Antibody design against a Microbacterium stress-response A/B barrel protein

A helix faced with alanines gives an antibody little to grip: the side chains are short, and the charged groups nearby are costly to strip of water. That is the problem at this site on the stress-response A/B barrel domain-containing protein from Microbacterium. All structures and binding effects described here are computed, not measured.

The target, possibly one domain of the full protein: MVLFRVRDDVGAASIAAAVTTLHDLGRHVGVVSWAVERSLDERKGVIIAQDGTFADAEAFREWRSSDAHREAADQMARISDWWVADWEQPAT

The starting antibody Fv: VH: EVQLVQSGGGLVQPGRSLRLSCTASGFALSSYLISWVRQAPGKGLEWVGFIVPEVLGGTTEYAASVKGRFTISRDDSKSIAYLQMNSLKTEDTAVYYCTRTSPLSEYWGQGTLVTVSS VL: DVVMTQSPLSLPVTPGEPASISCRSSQSQLSSNGSDFVDWYLQKPGQSPQLLIYLLNNRASGVPDRFSGSGSGTDFTLKISRVEAEDVGVYYCMQETPDGQITFGPGTKVDIK

Co-folded model of the target and the binder:
């Protein structure tokens, strides 16, 4: 899970382009679920939440090392700061 | 395949209204910002406005030249974006493009000619 | 309102030679990140525009590495390291301001001598 705090000087089209990039990043093989949402709580500014679930740890590592991830990270670094929370879910 | 197919252009008199349609296929329209850009004959590109995805509140922005006269909307269930053009002026004569803006993939409609003339 | 200008407005080129197009915004953003919201488009003859460069200096998908963008403040540059015949067309810069306004430059027509 990642929370992106978008800088106050970023226009709506640039925010939407970033949201689209984050959505497209979820089309990677091994992604089980993917959500990109705007936070309802705006006391800290515009916050975009990206939450993804992967089939296994190898799928996550492949995703994180991909060129698409690097390009998305570079784009998001231009417009935001972020916090990452990653965890493993219990086996069934 | 991803496509944006436009319709609704034509010849209209000044002061009249026209609605352009932009029909999407091959992707979920709801995830994308849709922009309208126009190009007068023999001239450069001019931004008209955009509508953001619903996840960002579905809000719109317009160029000063069209604000108050033009309205952008979307019907994501039908995969259609609209440009409603009211109080048309001769300077609105142009080819109108809809576009899906994405840094990784950008698609443009084929363009729709709107001619505003008496 | 932001006004974007381009120089030159017409650029005759010889294939194999470098080319450079300048773009200037009438309104500086207060932070260096504001200048990052510059894109470059190419409209080839008879075609819809296509994105070349986004966020100042990132090449769009499928764009050859002979295209590069740079700049800061109000001054931006698109460079083509070796012009090819397929590069003819009109090049537009574009900027988004923090209030969500988008402005295209007037275009630079690149043509073979």
């Amino acid at each position: 899970m990642v929370l992106f705090r978008v800088r106050d000087d970023v226009g709506a089209a640039s925010i939407a382009a970033a949201v689209t990039t984050l959505h497209d990043l979820g089309r990677h093989v091994g992604v089980v679920s993917w959500a990109v949402e705007r936070s309802l709580d705006e006391r800290k500014g515009v916050i975009i939440a990206q939450d993804g679930t992967f089939a296994d740890a190898e799928a996550f590592r492949e995703w994180r090392s991909s060129d698409a991830h690097r390009e998305a990270a570079d784009q998001m670094a231009r417009i935001s700061d972020w916090w990452v929370a990653d965890w493993e879910q219990p086996a069934t | 395949e991803v496509q944006l197919v436009q319709s609704g252009g034509g010849l209209v008199q000044p002061g009249r209204s026209l609605r352009l349609s932009c029909t999407a296929s091959g992707f979920a329209l709801s995830s994308y910002l849709i922009s309208w850009v126009r190009q007068a004959p023999g001239k450069g590109l001019e931004w008209v406005g955009f509508i953001v995805p619903e996840v960002l509140g579905g809000t719109t922005e317009y160029a000063a030249s069209v604000k108050g006269r033009f309205t952008i909307s979307r019907d994501d269930s039908k995969s259609i974006a609209y440009l409603q053009m009211n109080s048309l002026k001769t300077e609105d004569t142009a080819v109108y493009y809809c576009t899906r803006t994405s840094p990784l993939s950008e698609y443009w409609g084929q363009g729709t000619l709107v001619t505003v003339s008496s | 309102d932001v006004v974007m200008t381009q120089s030159p407005l017409s650029l005759p080129v010889t294939p194999g030679e470098p080319a450079s197009i300048s773009c200037r915004s009438s309104q500086s953003q207060l932070s260096s990140n504001g200048s990052d919201f510059v894109d470059w488009y190419l409209q080839k003859p008879g075609q819809s525009p296509q994105l070349l460069i986004y966020l100042l200096n990132n090449r769009a998908s499928g764009v050859p590495d002979r295209f590069s963008g740079s700049g800061s403040g109000t001054d931006f540059t698109l460079k083509i390291s070796r012009v090819e015949a397929e590069d003819v067309g009109v090049y537009y810069c574009m900027q988004e301001t923090p209030d969500g306004q988008i402005t295209f430059g007037p275009g630079t027509k690149v043509d073979i001598k």

The prefixes H: and L: mark the binder's heavy and light chains, and target residues have none. Numbering is sequential along each chain and follows no antibody scheme.

In the starting model, H:L33, H:F50, H:L56 and H:P103 lie against the helix carrying A12, A13, A16 and A17. L:E96 hydrogen-bonds to its first turn, while other light-chain residues reach D9 and R78. Each round makes one or more swaps in the incumbent, the best design so far.

Where H:L33E, H:T101K and L:L55Y are made together, predicted affinity falls sharply. Beforehand, H:L33 rests on A13 and A16, H:T101 has no stable partner, and L:L55 meets Q75 and R78. The variant cannot be placed reliably, so its contacts are unknown. Burying a charge against alanines is a plausible cost, but the swaps cannot be separated. The starting design stays.

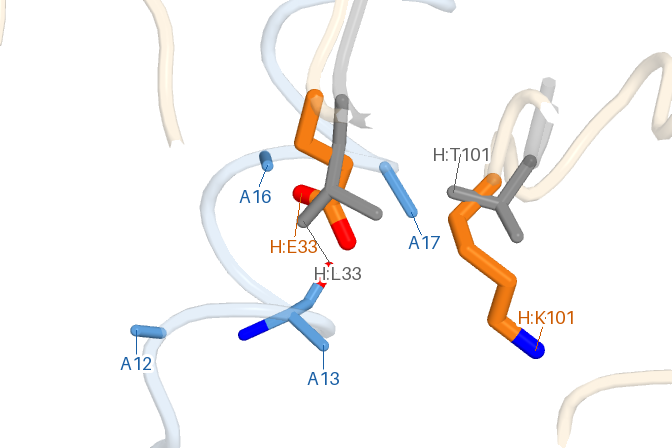
H:L33E and H:T101K laid onto the earlier pose near A12, A13, A16 and A17, with old side chains gray, new ones orange and target residues blue. Here and below, any dashes link polar atoms that lie close in one sampled model; the text counts only contacts that most of the models share.

Consider H:T101Y alone. It is predicted to help binding. Where threonine makes no lasting contact, the tyrosine in CDR-H3 lies against A13 and A17. Elsewhere, H:L104 gains contact with T21 and L:L55 settles against R78. A broad ring probably suits this spot because it can reach and cover the low methyl groups of the helix. This variant becomes the incumbent.

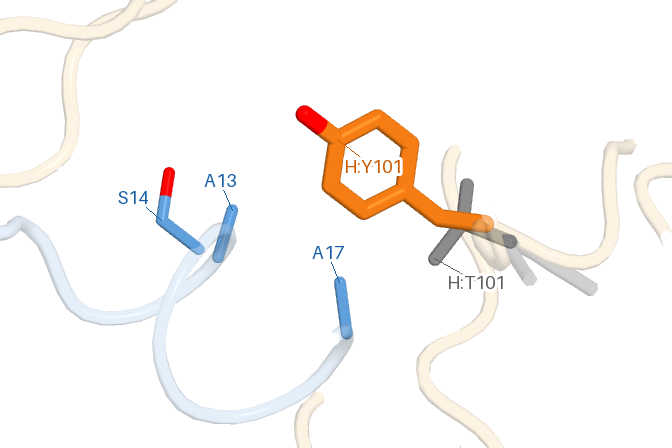
H:T101Y beside A13, S14 and A17.

If H:F50I, H:V55T and L:N58E were adopted, binding would be expected to suffer. Isoleucine keeps the phenylalanine's contact with A13 but loses A12, and threonine gives up E37 to graze R38. L:E58 turns a hydrogen bond with R78 into a salt bridge. Elsewhere, L:D36 pairs with R78, L:N33 meets R7 and H:Y101 loses A13. The lost heavy-chain packing may outweigh the new charge pairs, and none of the swaps is kept.

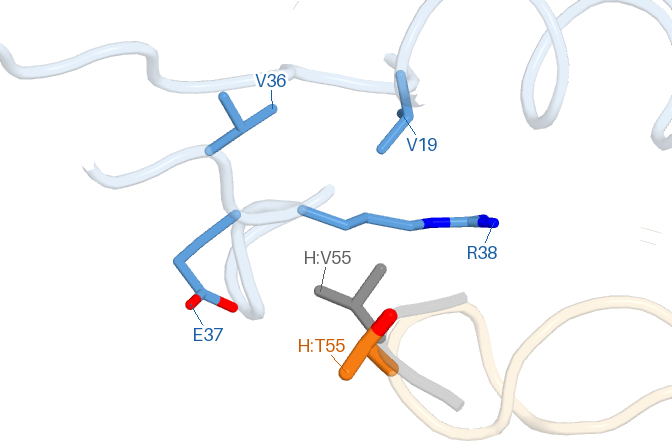
H:V55T with V19, V36, E37 and R38.

When it comes to H:Y101T, L:S31A and L:E96Y, modelled binding gets much worse, and no dependable complex emerges. The round removes the helpful tyrosine, a serine that skims D9, and the glutamate that bonds to the backbone of A12, A13 and S14. A carboxylate suits the exposed amides at the start of a helix, so its loss is probably costly, though its share is unknown. The incumbent stands.

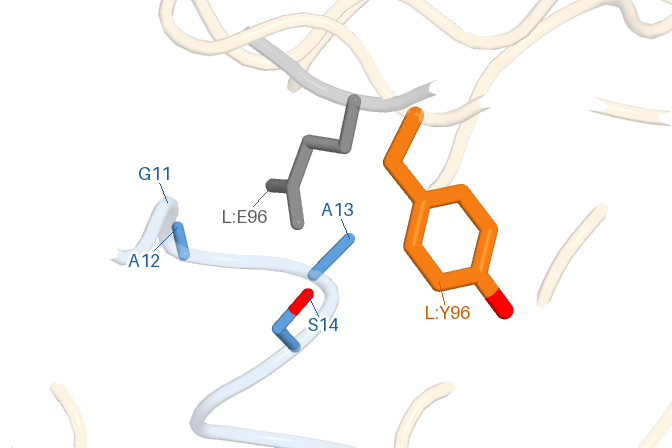
L:E96Y beside G11, A12, A13 and S14.

If H:L56Y, L:G34H and L:S35K go ahead, the incumbent is predicted to remain by far the better binder. H:L56 nestles among I15, A16, V19 and R38, whereas L:G34 has no regular partner and L:S35 only brushes R7 and D9. Tyrosine may be too bulky for the leucine's place, but without a trustworthy model of the variant, the light-chain swaps remain suspects too.

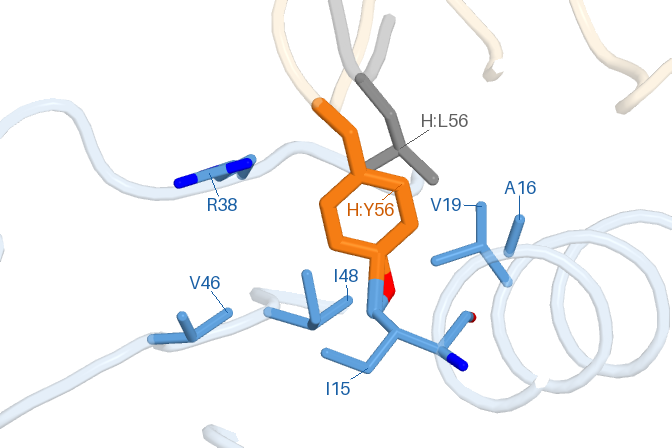
H:L56Y among I15, A16, V19, R38, V46 and I48.

With H:F50L and L:N57D in place, computed affinity drops. The phenylalanine covers A12 and A13, while leucine scarcely reaches A13. Aspartate converts the hydrogen bond with R78 into a salt bridge, and H:L104 loses a contact with E71. As in the H:F50I round, a new charge pair accompanies a poorer design that lacks the ring. This suggests the ring matters, although neither round isolates it. Both swaps are dropped.

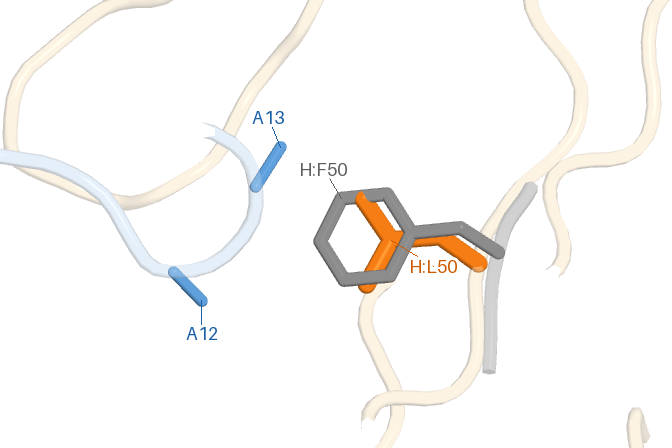
H:F50L next to A12 and A13.

Take H:S31E next. It makes no appreciable difference to predicted binding. Glutamate keeps the serine's backbone hydrogen bond to T20 and its contact with the target's H23, and adds a salt bridge to R27. Meanwhile H:Y101 loses A13. An exposed ion pair may simply earn little in competition with water. The incumbent keeps its serine.

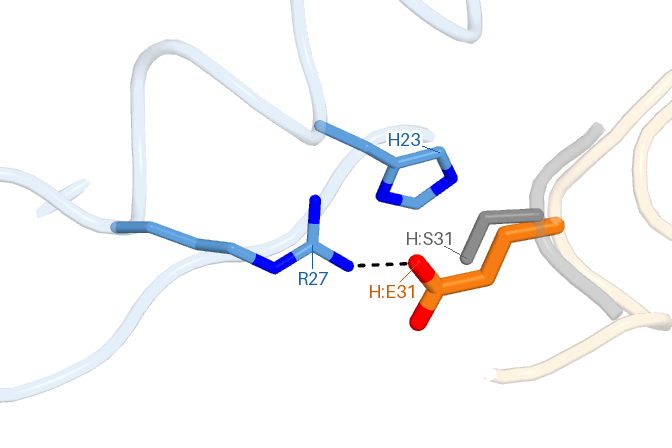
H:S31E with the target's H23 and R27.

If H:P53E, L:P98S and L:G100S were made, binding would be expected to improve. Proline at H:53 only grazes A16, whereas glutamate lies against it and hydrogen-bonds to T20. L:S98 preserves the contact with D9, and L:S100 turns glycine's faint touch on A12 into a hydrogen bond to its backbone. Satisfying polar groups beside the alanines plausibly explains the gain, though no single swap can claim it. All three are carried forward.

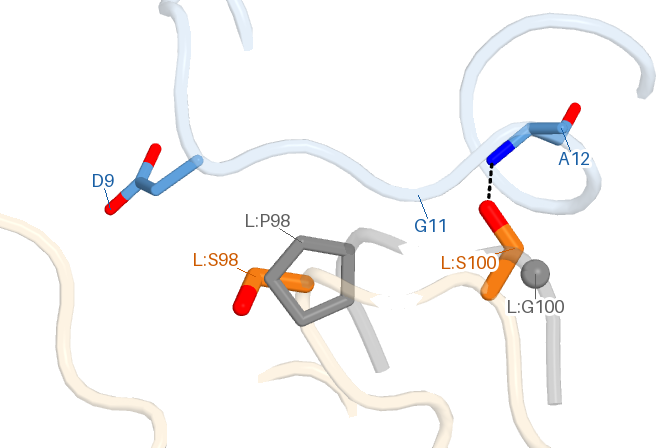
L:P98S and L:G100S near D9, G11 and A12.

As for H:L33Y with H:V55P, predicted binding gets worse. Tyrosine covers A16 and A17 instead of the leucine's A13 and A16, and proline trades packing on E37 for glancing contact with V36, E37 and R38. H:V52 and H:E53 both lose A16. H:S31 moves its backbone hydrogen bond from T20 to the target's H23, which H:Y32 now also meets. Either the larger ring or the proline could be shifting the loops. Neither is kept.

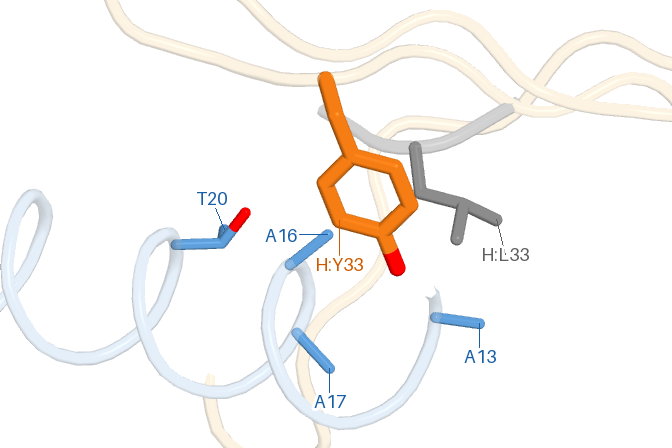
H:L33Y beside A13, A16, A17 and T20.

Should H:L56F and L:I102V go ahead, the incumbent is expected to bind far better than the variant, and so it stays. L:I102 has only marginal contact with A13, while H:L56 is set among I15, A16, V19 and R38. No reliable bound arrangement shows what replaces these contacts. The parallel with H:L56Y suggests that an aromatic ring fits poorly here, though both rings arrive with other swaps.

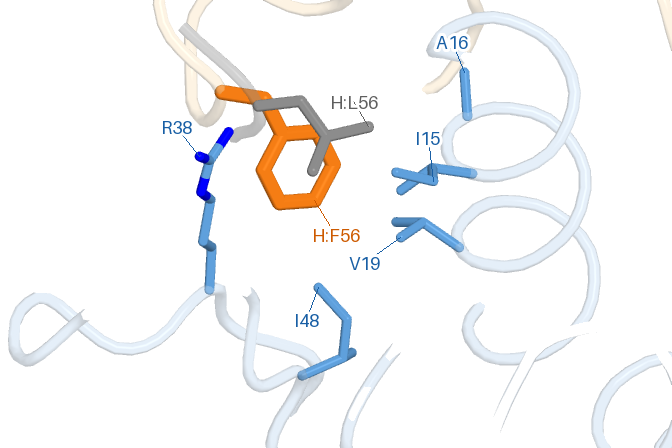
H:L56F laid onto the earlier pose among I15, A16, V19, R38 and I48.

Where H:E53Q and H:P103F are made, predicted affinity climbs. Glutamine retains the contacts with A16 and T20 and adds a hydrogen bond to the A16 backbone, which an amide can donate and a carboxylate cannot. Phenylalanine extends the proline's contact with A17 to S14 and Q75, bridging two helices, while L:L55 lets go of Q75. Either swap could supply the gain, and both enter the incumbent.

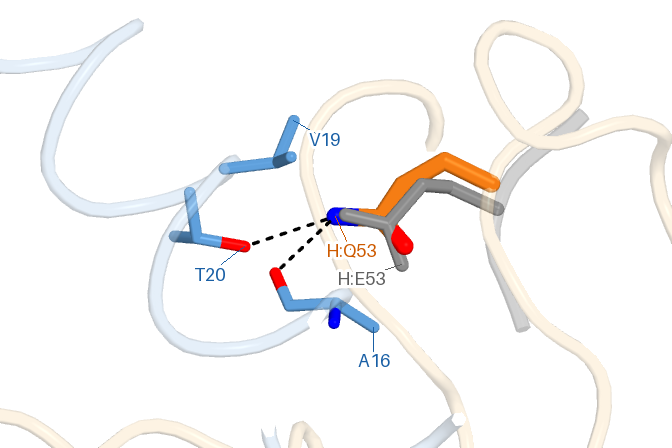
H:E53Q with A16, V19 and T20.

Turn to L:Y54F. It leaves modelled binding about the same. This framework residue only skims Q75 with or without its hydroxyl, so the group appears to contribute little. H:L104 loses E71 at no evident cost. The tyrosine stays.

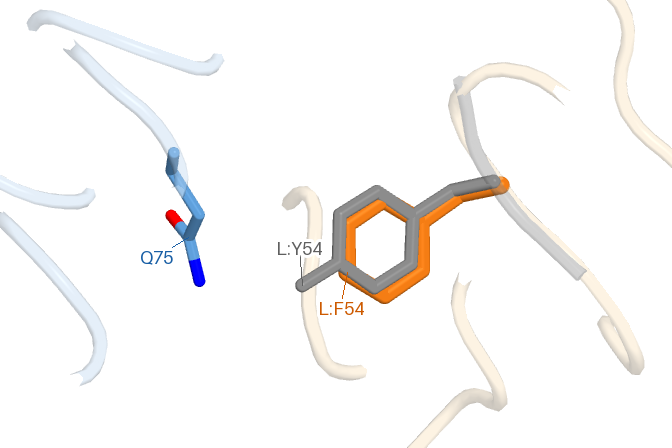
L:Y54F beside Q75.

If L:S98V were made, binding is predicted to be essentially untouched. Valine rests against D9 just as serine does, and as proline does in the starting design, so this contact seems not to need a hydroxyl. H:L104 again parts from E71. The swap is not adopted.

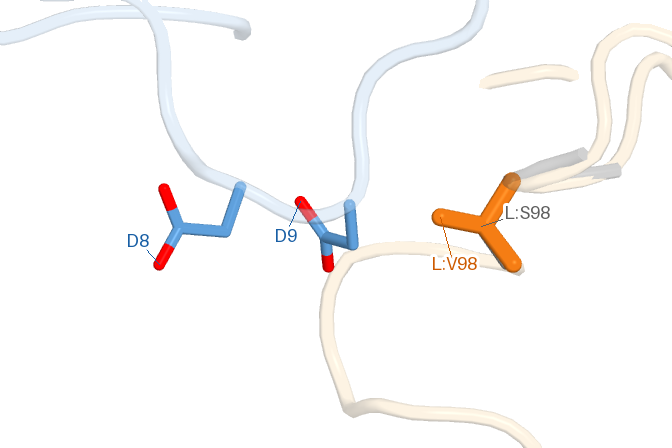
L:S98V near D8 and D9.

When it comes to H:L33F and L:L56I, computed binding gets worse. Phenylalanine keeps A13 and A16 and adds A17, while the light-chain isoleucine loses only a faint contact with R78. These contacts do not explain the decline. Taken with H:L33Y, it hints that a ring at H:33 crowds the interface, but neither swap is tested alone. The incumbent holds.

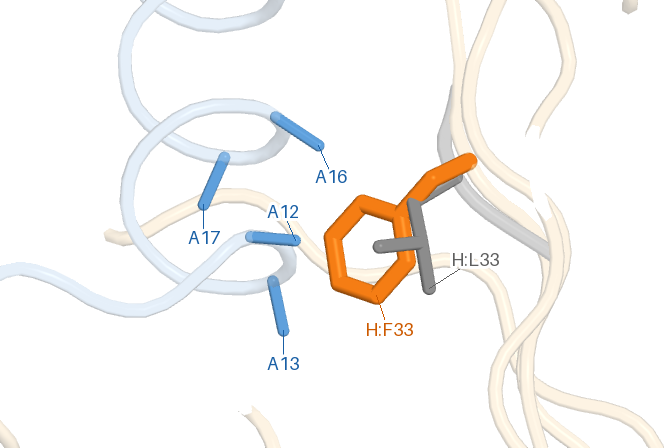
H:L33F with A12, A13, A16 and A17.

If L:G34L goes ahead, the incumbent is matched in predicted binding. Glycine has no lasting contact, and leucine reaches only the edge of D9. Elsewhere, L:F37 picks up I79, L:L55 regains Q75 and H:L104 loses E71. The added side chain probably remains too exposed to matter, and glycine is retained.

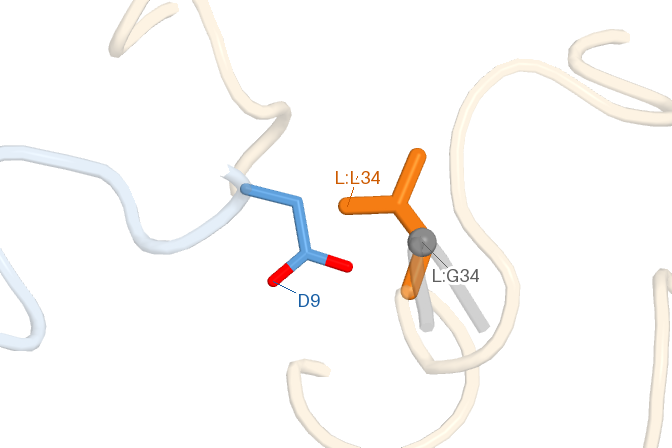
L:G34L beside D9.

Where H:S31E is paired with L:L30V, predicted affinity is preserved. The glutamate keeps the backbone bond to T20, gains the target's H23 and again pairs with R27, but it also sits near the like charge of D24. Attraction and repulsion may roughly cancel here, although the earlier trial of this swap gains nothing either. Neither residue at L:30 engages the target steadily. The incumbent is unchanged.

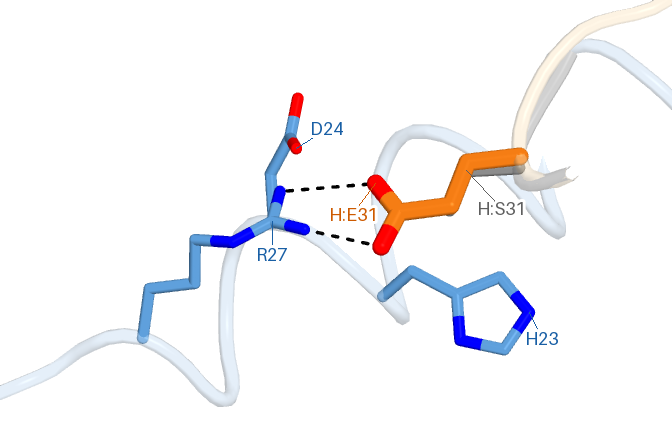
H:S31E near the target's H23, D24 and R27.

Now consider L:I102M. It has no clear effect on computed binding. Methionine, like isoleucine, makes only slight contact with A13, so its longer, more flexible chain apparently finds nothing further to cover. Isoleucine stays.

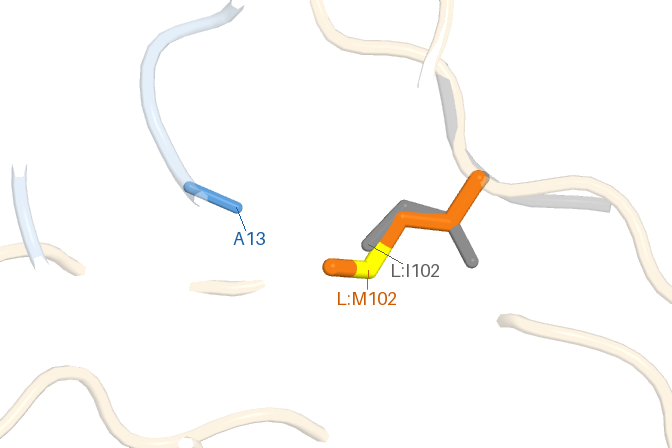
L:I102M next to A13.

If H:S31E, H:Q53E and L:N58S were made, binding would be expected to stay about level. H:E31 again lies near both R27 and D24. H:E53 loses the bond to the A16 backbone but keeps its other contacts, and L:S58 forms a hydrogen bond to R78, which asparagine only brushes. L:F37 gains I79 and H:L104 loses E71. Either the glutamine's extra bond is worth little or the other changes offset its loss. None of the swaps is kept.

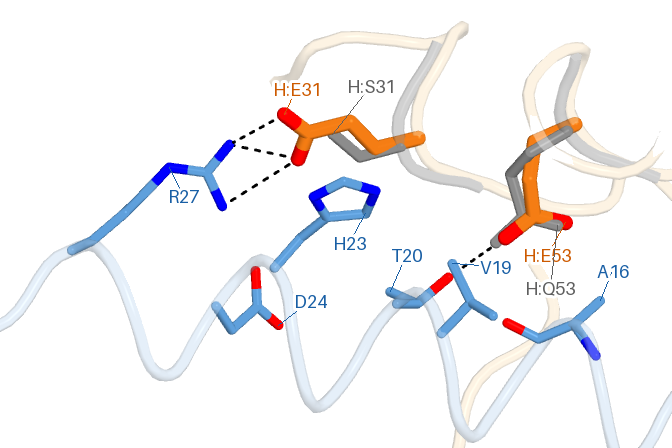
H:S31E and H:Q53E with the target's A16, V19, T20, H23, D24 and R27.

The best design overall carries H:P53Q, H:T101Y, H:P103F, L:P98S and L:G100S. It is predicted to bind far better than the start, with moderate confidence in the modelled interface.

Its sequence: VH: EVQLVQSGGGLVQPGRSLRLSCTASGFALSSYLISWVRQAPGKGLEWVGFIVQEVLGGTTEYAASVKGRFTISRDDSKSIAYLQMNSLKTEDTAVYYCTRYSFLSEYWGQGTLVTVSS VL: DVVMTQSPLSLPVTPGEPASISCRSSQSQLSSNGSDFVDWYLQKPGQSPQLLIYLLNNRASGVPDRFSGSGSGTDFTLKISRVEAEDVGVYYCMQETSDSQITFGPGTKVDIK

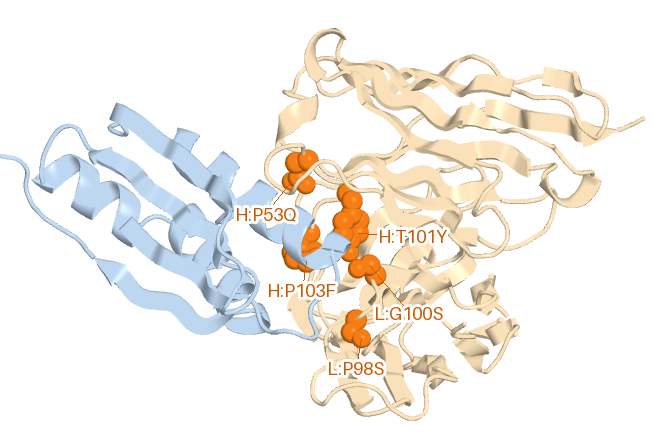
The whole final complex, with the target pale blue, the binder pale orange and side chains that differ from the start as orange spheres.

The predictions favor broad nonpolar cover for the alanine face: H:F50 over A12 and A13, H:Y101 over A13 and A17, and H:F103 reaching from S14 and A17 to Q75. Of these, only the tyrosine's benefit is isolated. Leucine is favored at H:33, against A13 and A16, and at H:56, among I15, A16, V19 and R38.

Around that core, the favored designs hydrogen-bond to the helix itself. The carboxylate of L:E96 caps its first turn, the small hydroxyl side chain of L:S100 meets the A12 backbone, and glutamine or glutamate at H:53 reaches T20. On the flank, L:S31 and L:F37 hold the loop around D9, while L:D36, L:L55 and L:N57 engage R78.

The predictions argue against rings at H:33 or H:56, charges pressed onto the alanines, a smaller residue at H:50, and replacing H:V55 or L:E96, although each warning rests on combined swaps. New salt bridges to R27 or R78 bring no net predicted gain, nor do the single swaps at L:34, L:54, L:98 and L:102. In these models, the target rewards close, well-sized packing on its helix, with hydrogen bonds along the edges.